# A nanobody interface with a UPF0175 family protein

The target was a UPF0175 family protein: MSTVTLSIPDETAEALRVAPEAVGDELRILAAMKLFEMGRLSSGKAAALAGIPRTVFLMKLGEYGVDAFDLSLEDLEKEARLGPSDL

The starting nanobody, numbered sequentially along its chain: EVQLVESGGGVVQPGGSLRLSCVASRIEVRFFTMAWYRQTPGNQRDWLATIGLKGGTAYADSVKGRFTVSRDNAKNTVYLQMNSLRPEDTALYYCRDHFGKYWGQGTLVTVSS

Backbone model:
Amino acid sequence: MSTVTLSIPDETAEALRVAPEAVGDELRILAAMKLFEMGRLSSGKAAALAGIPRTVFLMKLGEYGVDAFDLSLEDLEKEARLGPSDL
Amino acid sequence: EVQLVESGGGVVQPGGSLRLSCVASRIEVRFFTMAWYRQTPGNQRDWLATIGLKGGTAYADSVKGRFTVSRDNAKNTVYLQMNSLRPEDTALYYCRDHFGKYWGQGTLVTVSS
Repeated sequence: MSTVTLSIPDETAEALRVAPEAVGDELRILAAMKLFEMGRLSSGKAAALAGIPRTVFLMKLGEYGVDAFDLSLEDLEKEARLGPSDL
Repeated sequence: EVQLVESGGGVVQPGGSLRLSCVASRIEVRFFTMAWYRQTPGNQRDWLATIGLKGGTAYADSVKGRFTVSRDNAKNTVYLQMNSLRPEDTALYYCRDHFGKYWGQGTLVTVSS
């Protein structure tokens, strides 16, 4: 397990309207979504980076990623049906 | 489809208290940053409070100290405890995934003397 610590400007963290300790969780989720969209991480490894179950990760991509990333609902549905081969 | 059902609104006198509930389906609220918003007619929705995955909370200045957001993961429910209510708190109250897009019907809170 590797640990990374980030320093965030206070006014930037406040703009997110979350508790300071929650900023890291949201940044990991967003980074995981982008790395998955770029093809650098599998959905299983991206979900592990995000710290949430793979099914939840794919659901979040369906809610957010279609509009924000180069992803389609059809592709996410196919990904959700693959099941865990060697997670 | 994700569904969020707000309830617990009503008519209350100034200085009174209400507890709003938000029951979710098709998501487990413990994995989402959940937030409360409110809206008066003709205005944009105002952010009030947020609760993160690990329980950390944040509040708008206008409600800090009076409102408390909490979550019961076993009941898949998010709460907003509202104390020391004022007439300007009269609004339609919504819960949602803070970073999501979906709005429910909301629950009406009226604070009047």

None of these binders was made or assayed, and every structure and binding effect described is a prediction.

## The CDR1 and CDR3 side chains

The first variant, I27F+K101H, was predicted to bind about as well as the starting design, which remained the current lead. In the binder's CDR1, Phe27 rested against target Met59 just as isoleucine had, and Phe32 gained a contact with the same methionine. In CDR3, His101 stayed against target Asp67 but lacked the salt bridge that lysine had made. Either both mutations mattered little or their effects cancelled.

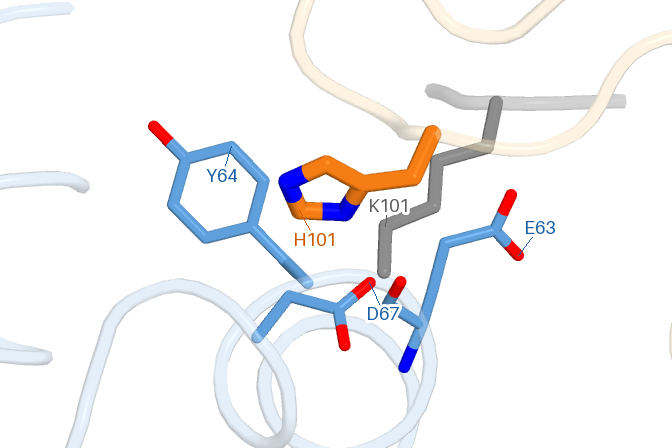
K101H beside target Glu63, Tyr64 and Asp67, with the old side chain in gray, the new one in orange and the target's residues in blue. Only one of the repeated predictions is pictured each time, with dashes for its possible hydrogen bonds; only those that persist from model to model count as bonds in the text.

F31Y left predicted binding essentially unchanged and was not kept. Either ring lay against target Pro53 and Val56, while the residue's backbone hydrogen-bonded to target Lys60. The added hydroxyl found no partner, which suggests that the ring was the useful part. Elsewhere, binder Lys101 lost its salt bridge to target Asp67 without evident cost.

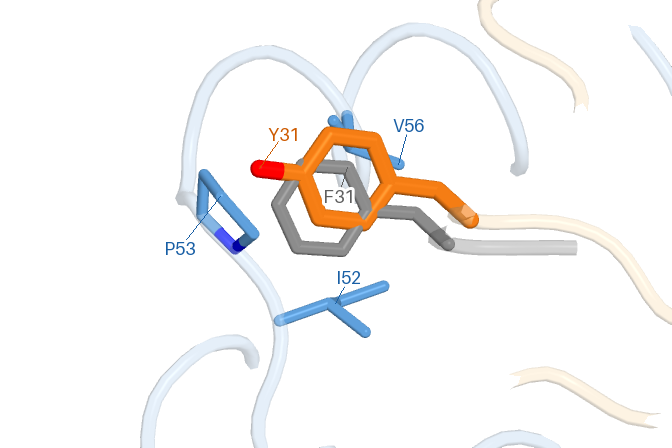
F31Y with target Ile52, Pro53 and Val56.

With G56S+A58S, in neighboring CDR2, the prediction again matched the current lead, and neither serine was retained. Binder Gly56 had only grazed target Ala19 and Glu21, whereas Ser56 settled against Glu21. Binder Ser58 kept alanine's contact with target Val18, and binder Phe32 picked up target Met59. Small polar side chains seemed to fit here, but their hydroxyls formed no hydrogen bonds to the target.

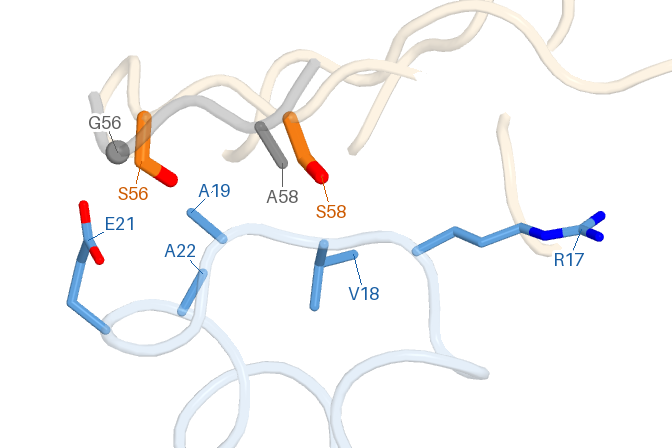
G56S+A58S alongside target Arg17, Val18, Ala19, Glu21 and Ala22.

The combination F31Y+K101H was predicted to bind neither better nor worse, so the current lead stood. Binder Tyr31 reproduced the contacts of phenylalanine. His101 this time left target Asp67 to lie against target Tyr64 and hydrogen-bond to its backbone. Since the Asp67 salt bridge had again disappeared without a net penalty, it was probably dispensable.

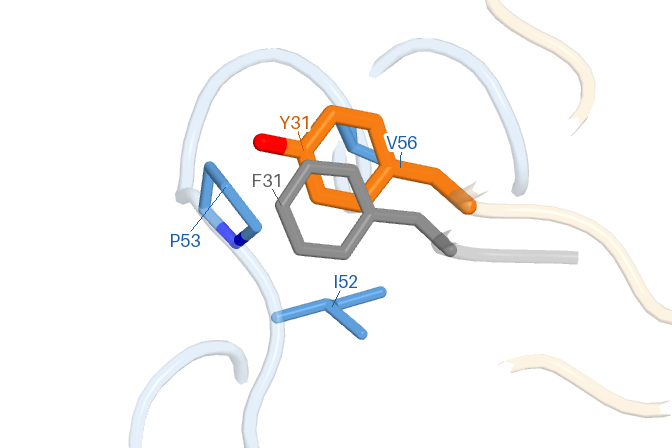
The F31Y mutation of F31Y+K101H, near target Ile52, Pro53 and Val56.

## CDR2 and the target loop from Arg17 to Ala19

T50L was predicted to bind far worse and was discarded. Binder Thr50 had hydrogen-bonded to the backbone of target Arg17 and touched target Val18. The variant could not be placed reliably on the target, so there were no new contacts to compare. Leucine is larger than threonine and has no hydroxyl, so it may have both removed the bond and crowded the loop.

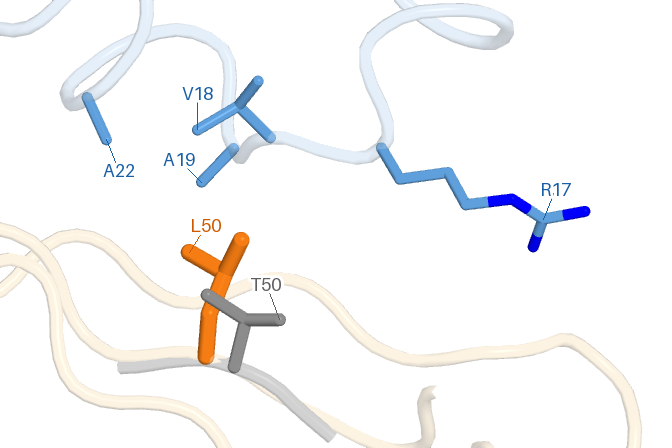
T50L with target Arg17, Val18, Ala19 and Ala22.

T57F made no appreciable difference to predicted binding and was set aside. Threonine and phenylalanine each made only glancing contact with target Ala19. A larger hydrophobic side chain generally helps when it has a surface to cover, and this position apparently offered little.

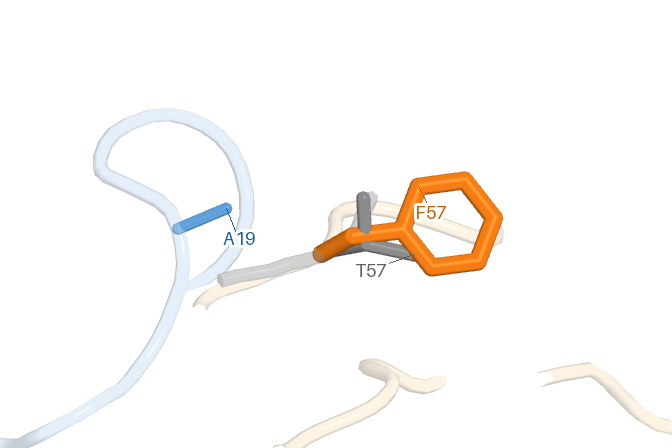
T57F near target Ala19.

## The target helix around Glu63 and the contacts of CDR3

F32Y was predicted to bind better, and the variant became the current lead. Binder Phe32 had lain against target Val56 and Lys60. Tyrosine kept the Lys60 contact, exchanged Val56 for target Glu63 and hydrogen-bonded to that glutamate. The gain plausibly came from tyrosine's dual character: its ring can cover the hydrocarbon part of a lysine while its hydroxyl reaches a carboxylate one helical turn away.

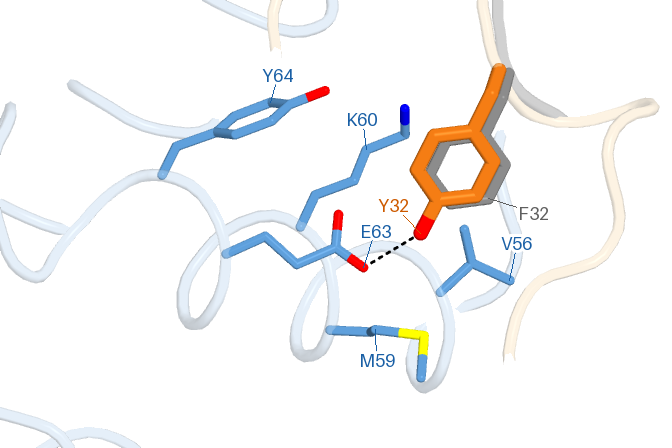
F32Y beside target Val56, Met59, Lys60, Glu63 and Tyr64.

For H98Q the prediction was worse binding, so histidine stayed. Both side chains hydrogen-bonded to the backbone of target Leu16, but glutamine lacked histidine's close contact with target Arg17. Next door, binder Phe99 also came away from target Val18. The flat imidazole seems to have supplied a fit that the hydrogen bond alone could not preserve.

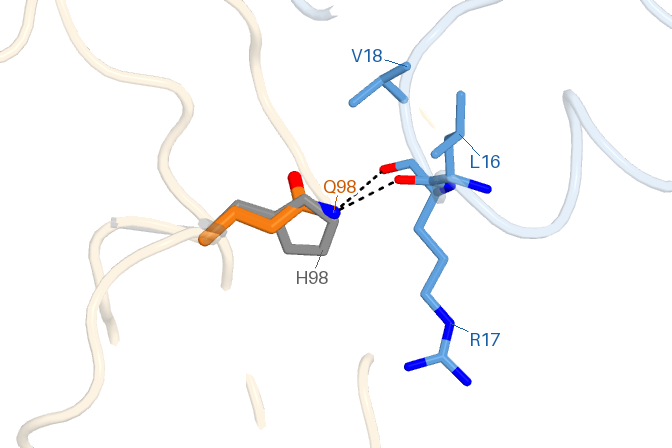
H98Q with target Leu16, Arg17 and Val18.

D97W+F99Y was predicted to bind far worse than the current lead and went no further. Binder Asp97 had touched and hydrogen-bonded to target Tyr64, although it sat near the like charge of target Glu63. Binder Phe99 had rested on target Val18 and Glu26. Modelling gave no dependable arrangement for the new complex. Enlarging both side chains may have overfilled the space around CDR3, but neither mutation could be blamed separately.

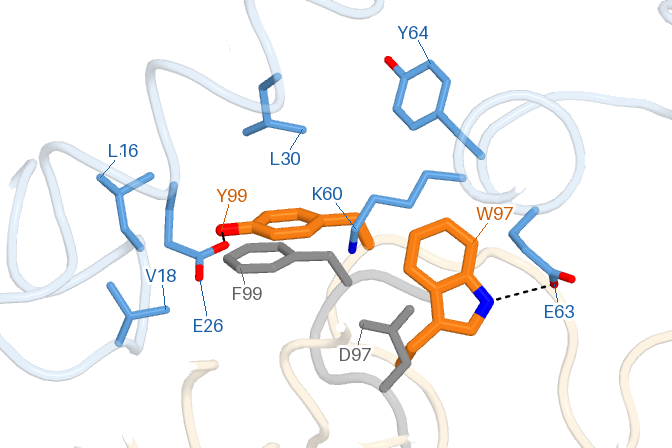
D97W+F99Y among target Leu16, Val18, Glu26, Leu30, Lys60, Glu63 and Tyr64.

The variant I27Q+L53M was predicted to bind better and became the current lead, carrying both mutations forward with F32Y. In the preceding lead, binder Ile27 had only brushed target Met59 and Glu63, whereas Gln27 lay against Met59 and hydrogen-bonded to Glu63. Binder position 53 remained peripheral, with leucine skimming target Glu26, Ile29 and Ile52, and methionine skimming Asp25 and Ile52. The contacts suggest a benefit from another donor to Glu63, though the two mutations were never separated.

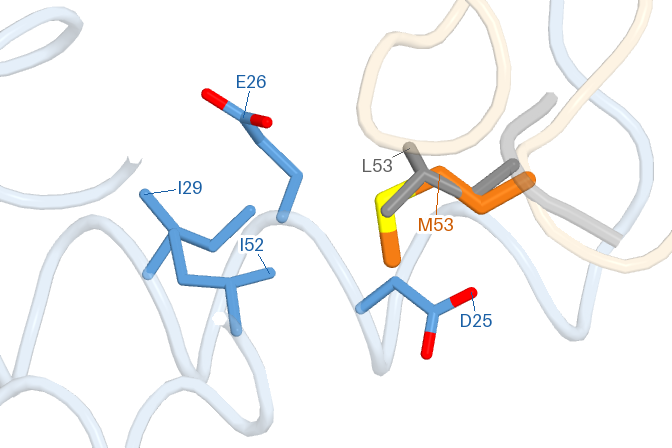
The L53M mutation of I27Q+L53M, near target Asp25, Glu26, Ile29 and Ile52.

## The target surface around Val18 and Glu26

With F99L, the nanobody was predicted to bind worse, and phenylalanine was retained. Its ring had spanned target Val18 and Glu26. Leucine kept Glu26 but traded Val18 for target Leu30 and Tyr64. Elsewhere, binder Thr33 gained a hydrogen bond to Glu26, binder Thr50 met Val18, and binder Lys101 lost its salt bridge. The new contacts apparently did not make up for a broad aromatic face against Val18.

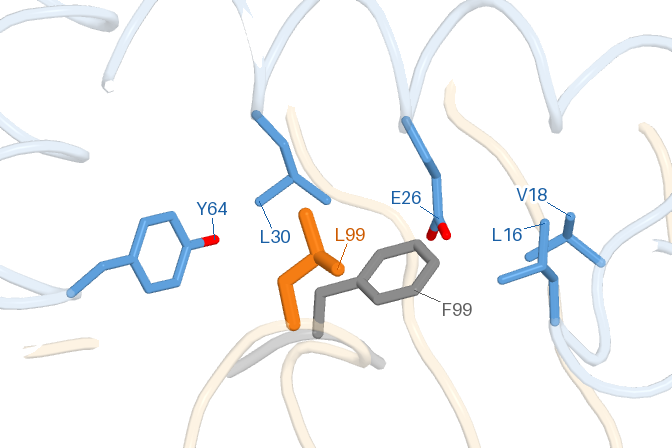
F99L with target Leu16, Val18, Glu26, Leu30 and Tyr64.

T33I also gave worse predicted binding and was dropped. In the current lead, binder Thr33 only just reached target Val18. Isoleucine pressed against target Glu26, while binder Thr50 gained contact with Val18. Threonine had hydrogen-bonded to Glu26 in the starting design, so one possible cost was covering a carboxylate with a side chain that could offer it no polar partner.

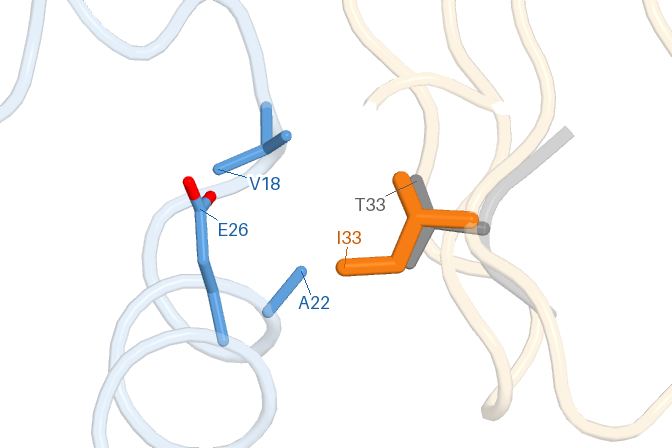
T33I beside target Val18, Ala22 and Glu26.

## The charged side chains of the target helices

Y32F+K101P was predicted to bind worse, leaving the current lead in place. Binder Phe32 still lay against target Lys60, but neither it nor binder Gln27 hydrogen-bonded to target Glu63. Pro101 exchanged the salt bridge to target Asp67 for contact with Glu63 and Tyr64. Gains elsewhere, including binder Met53 against target Ile29, did not compensate, nor did the separation of binder Lys54 from target Arg28. The result agreed with the earlier benefit of the tyrosine hydroxyl, although proline may have carried its own cost.

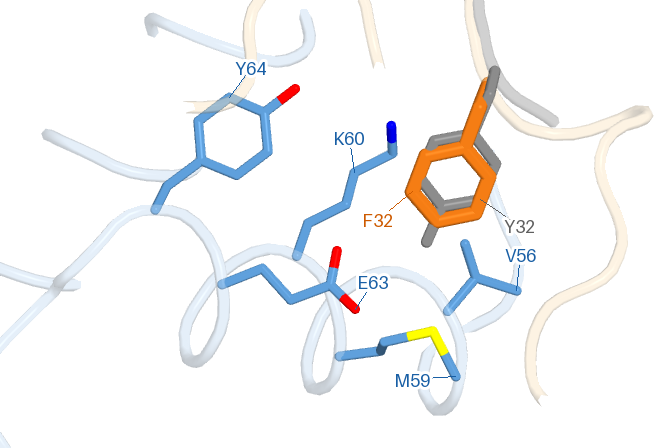
The Y32F mutation of Y32F+K101P, with target Val56, Met59, Lys60, Glu63 and Tyr64.

For Y32R, predicted binding was far worse, and the variant was rejected. Arginine formed a salt bridge with target Glu63, but it put a positive charge beside target Lys60, where the ring had rested. The hydrogen bonds from binder Gln27 to Glu63 and from the backbone of binder Phe31 to Lys60 both disappeared. Even a new salt bridge between binder Asp97 and Lys60 did not rescue it. Pairing with one charge apparently could not offset repelling its neighbor and disturbing CDR1.

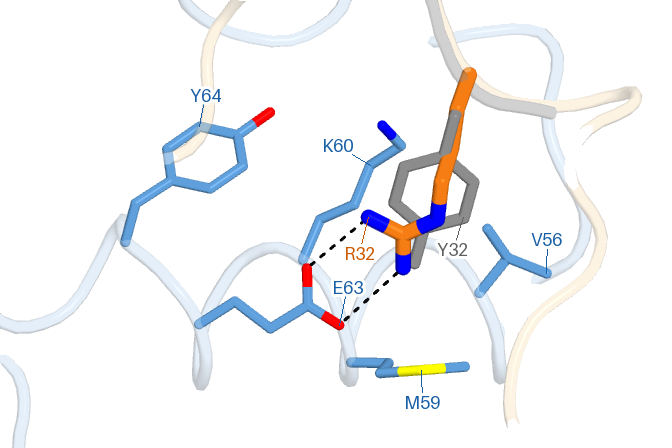
Y32R facing target Val56, Met59, Lys60, Glu63 and Tyr64.

K54R+D97W was likewise predicted to bind far worse and was not adopted. Binder Arg54 kept the salt bridge to target Asp25, avoided target Arg28, and lay against target Glu21 with a hydrogen bond to its backbone. Trp97 removed the like-charge pairing with target Glu63 but scarcely touched that residue, and binder Lys101 lost its salt bridge. These mostly favorable-looking contacts did not explain so large a loss. Suspicion fell on D97W, which was shared with another much poorer variant but never examined alone.

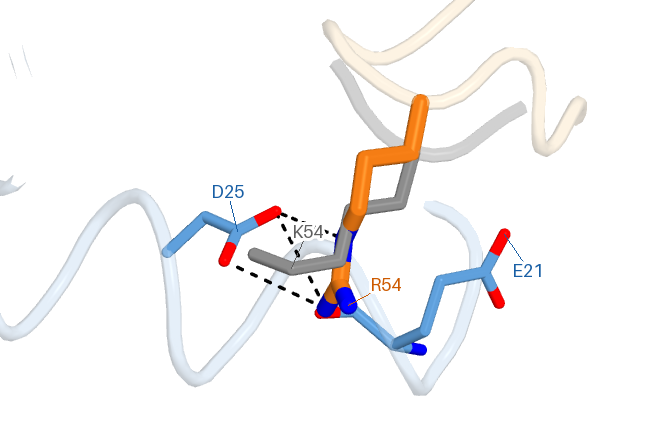
The K54R mutation of K54R+D97W, with target Glu21 and Asp25.

Y32L made predicted binding far worse, so tyrosine remained. Leucine hardly reached target Lys60 and could not hydrogen-bond to target Glu63. Binder Tyr102 came against Glu63, while the backbone of binder Gly56 lost a hydrogen bond to target Glu21. Hydrophobic character alone seemed insufficient at position 32, where the ring and the hydroxyl probably both contributed.

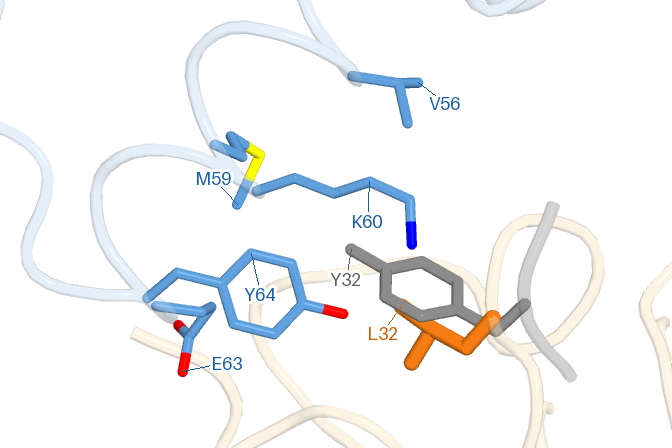
Y32L with target Val56, Met59, Lys60, Glu63 and Tyr64.

Y102L was predicted to bind much like the current lead and was not taken up. Binder Tyr102 had made only marginal contact with target Glu63, and leucine made no consistent contact with the target. The same substitution that was so costly at position 32 was tolerated here, presumably because this tyrosine lay at the edge of the interface.

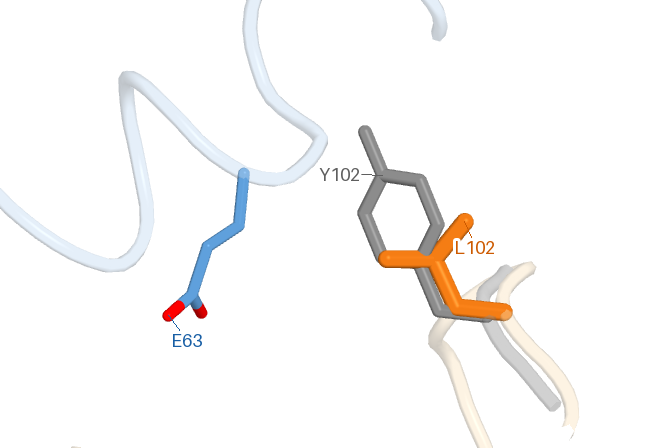
Y102L near target Glu63.

## The interface as a whole

The best design overall was I27Q+F32Y+L53M. It was predicted to bind far better than the starting nanobody, with moderate confidence in the modelled interface.

Its sequence was: EVQLVESGGGVVQPGGSLRLSCVASRQEVRFYTMAWYRQTPGNQRDWLATIGMKGGTAYADSVKGRFTVSRDNAKNTVYLQMNSLRPEDTALYYCRDHFGKYWGQGTLVTVSS

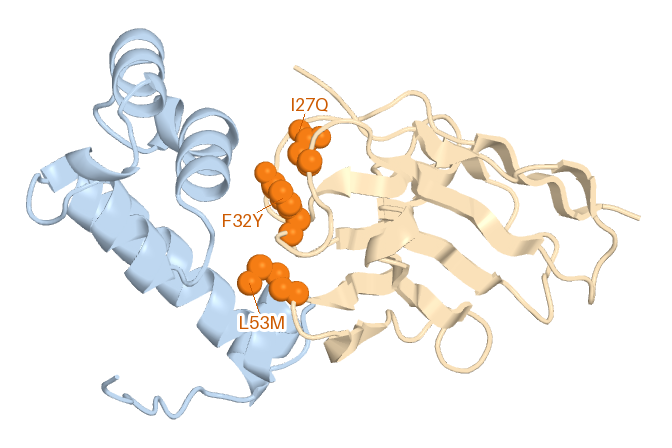
The whole final complex, with the target in pale blue, the binder in pale orange and the side chains of I27Q+F32Y+L53M as orange spheres.

Against the target helix bearing Lys60 and Glu63, the predictions favored aromatic rings and neutral hydrogen-bond donors in CDR1. Binder Tyr32 was the clearest preference, and either phenylalanine or tyrosine served at position 31. Binder Gln27 also bonded to Glu63, although its benefit was seen only together with Met53.

Along the target stretch from Leu16 to Glu26, the predictions favored small, polar threonines at binder positions 33 and 50, histidine at 98 and phenylalanine at 99. Binder Trp47 against target Arg17 and binder Lys54 paired with target Asp25 also belonged to this surface, though their individual worth was not established. Binder positions 56, 57, 58 and 102 tolerated the mutations tried, and 101 accepted histidine.

The changes to avoid, by these predictions, were arginine or leucine at binder position 32, larger aliphatic side chains at 33 or 50, loss of the ring at 98 or 99, and probably tryptophan at 97. The modelled target favored side chains that fitted its surface closely while giving its polar groups a partner.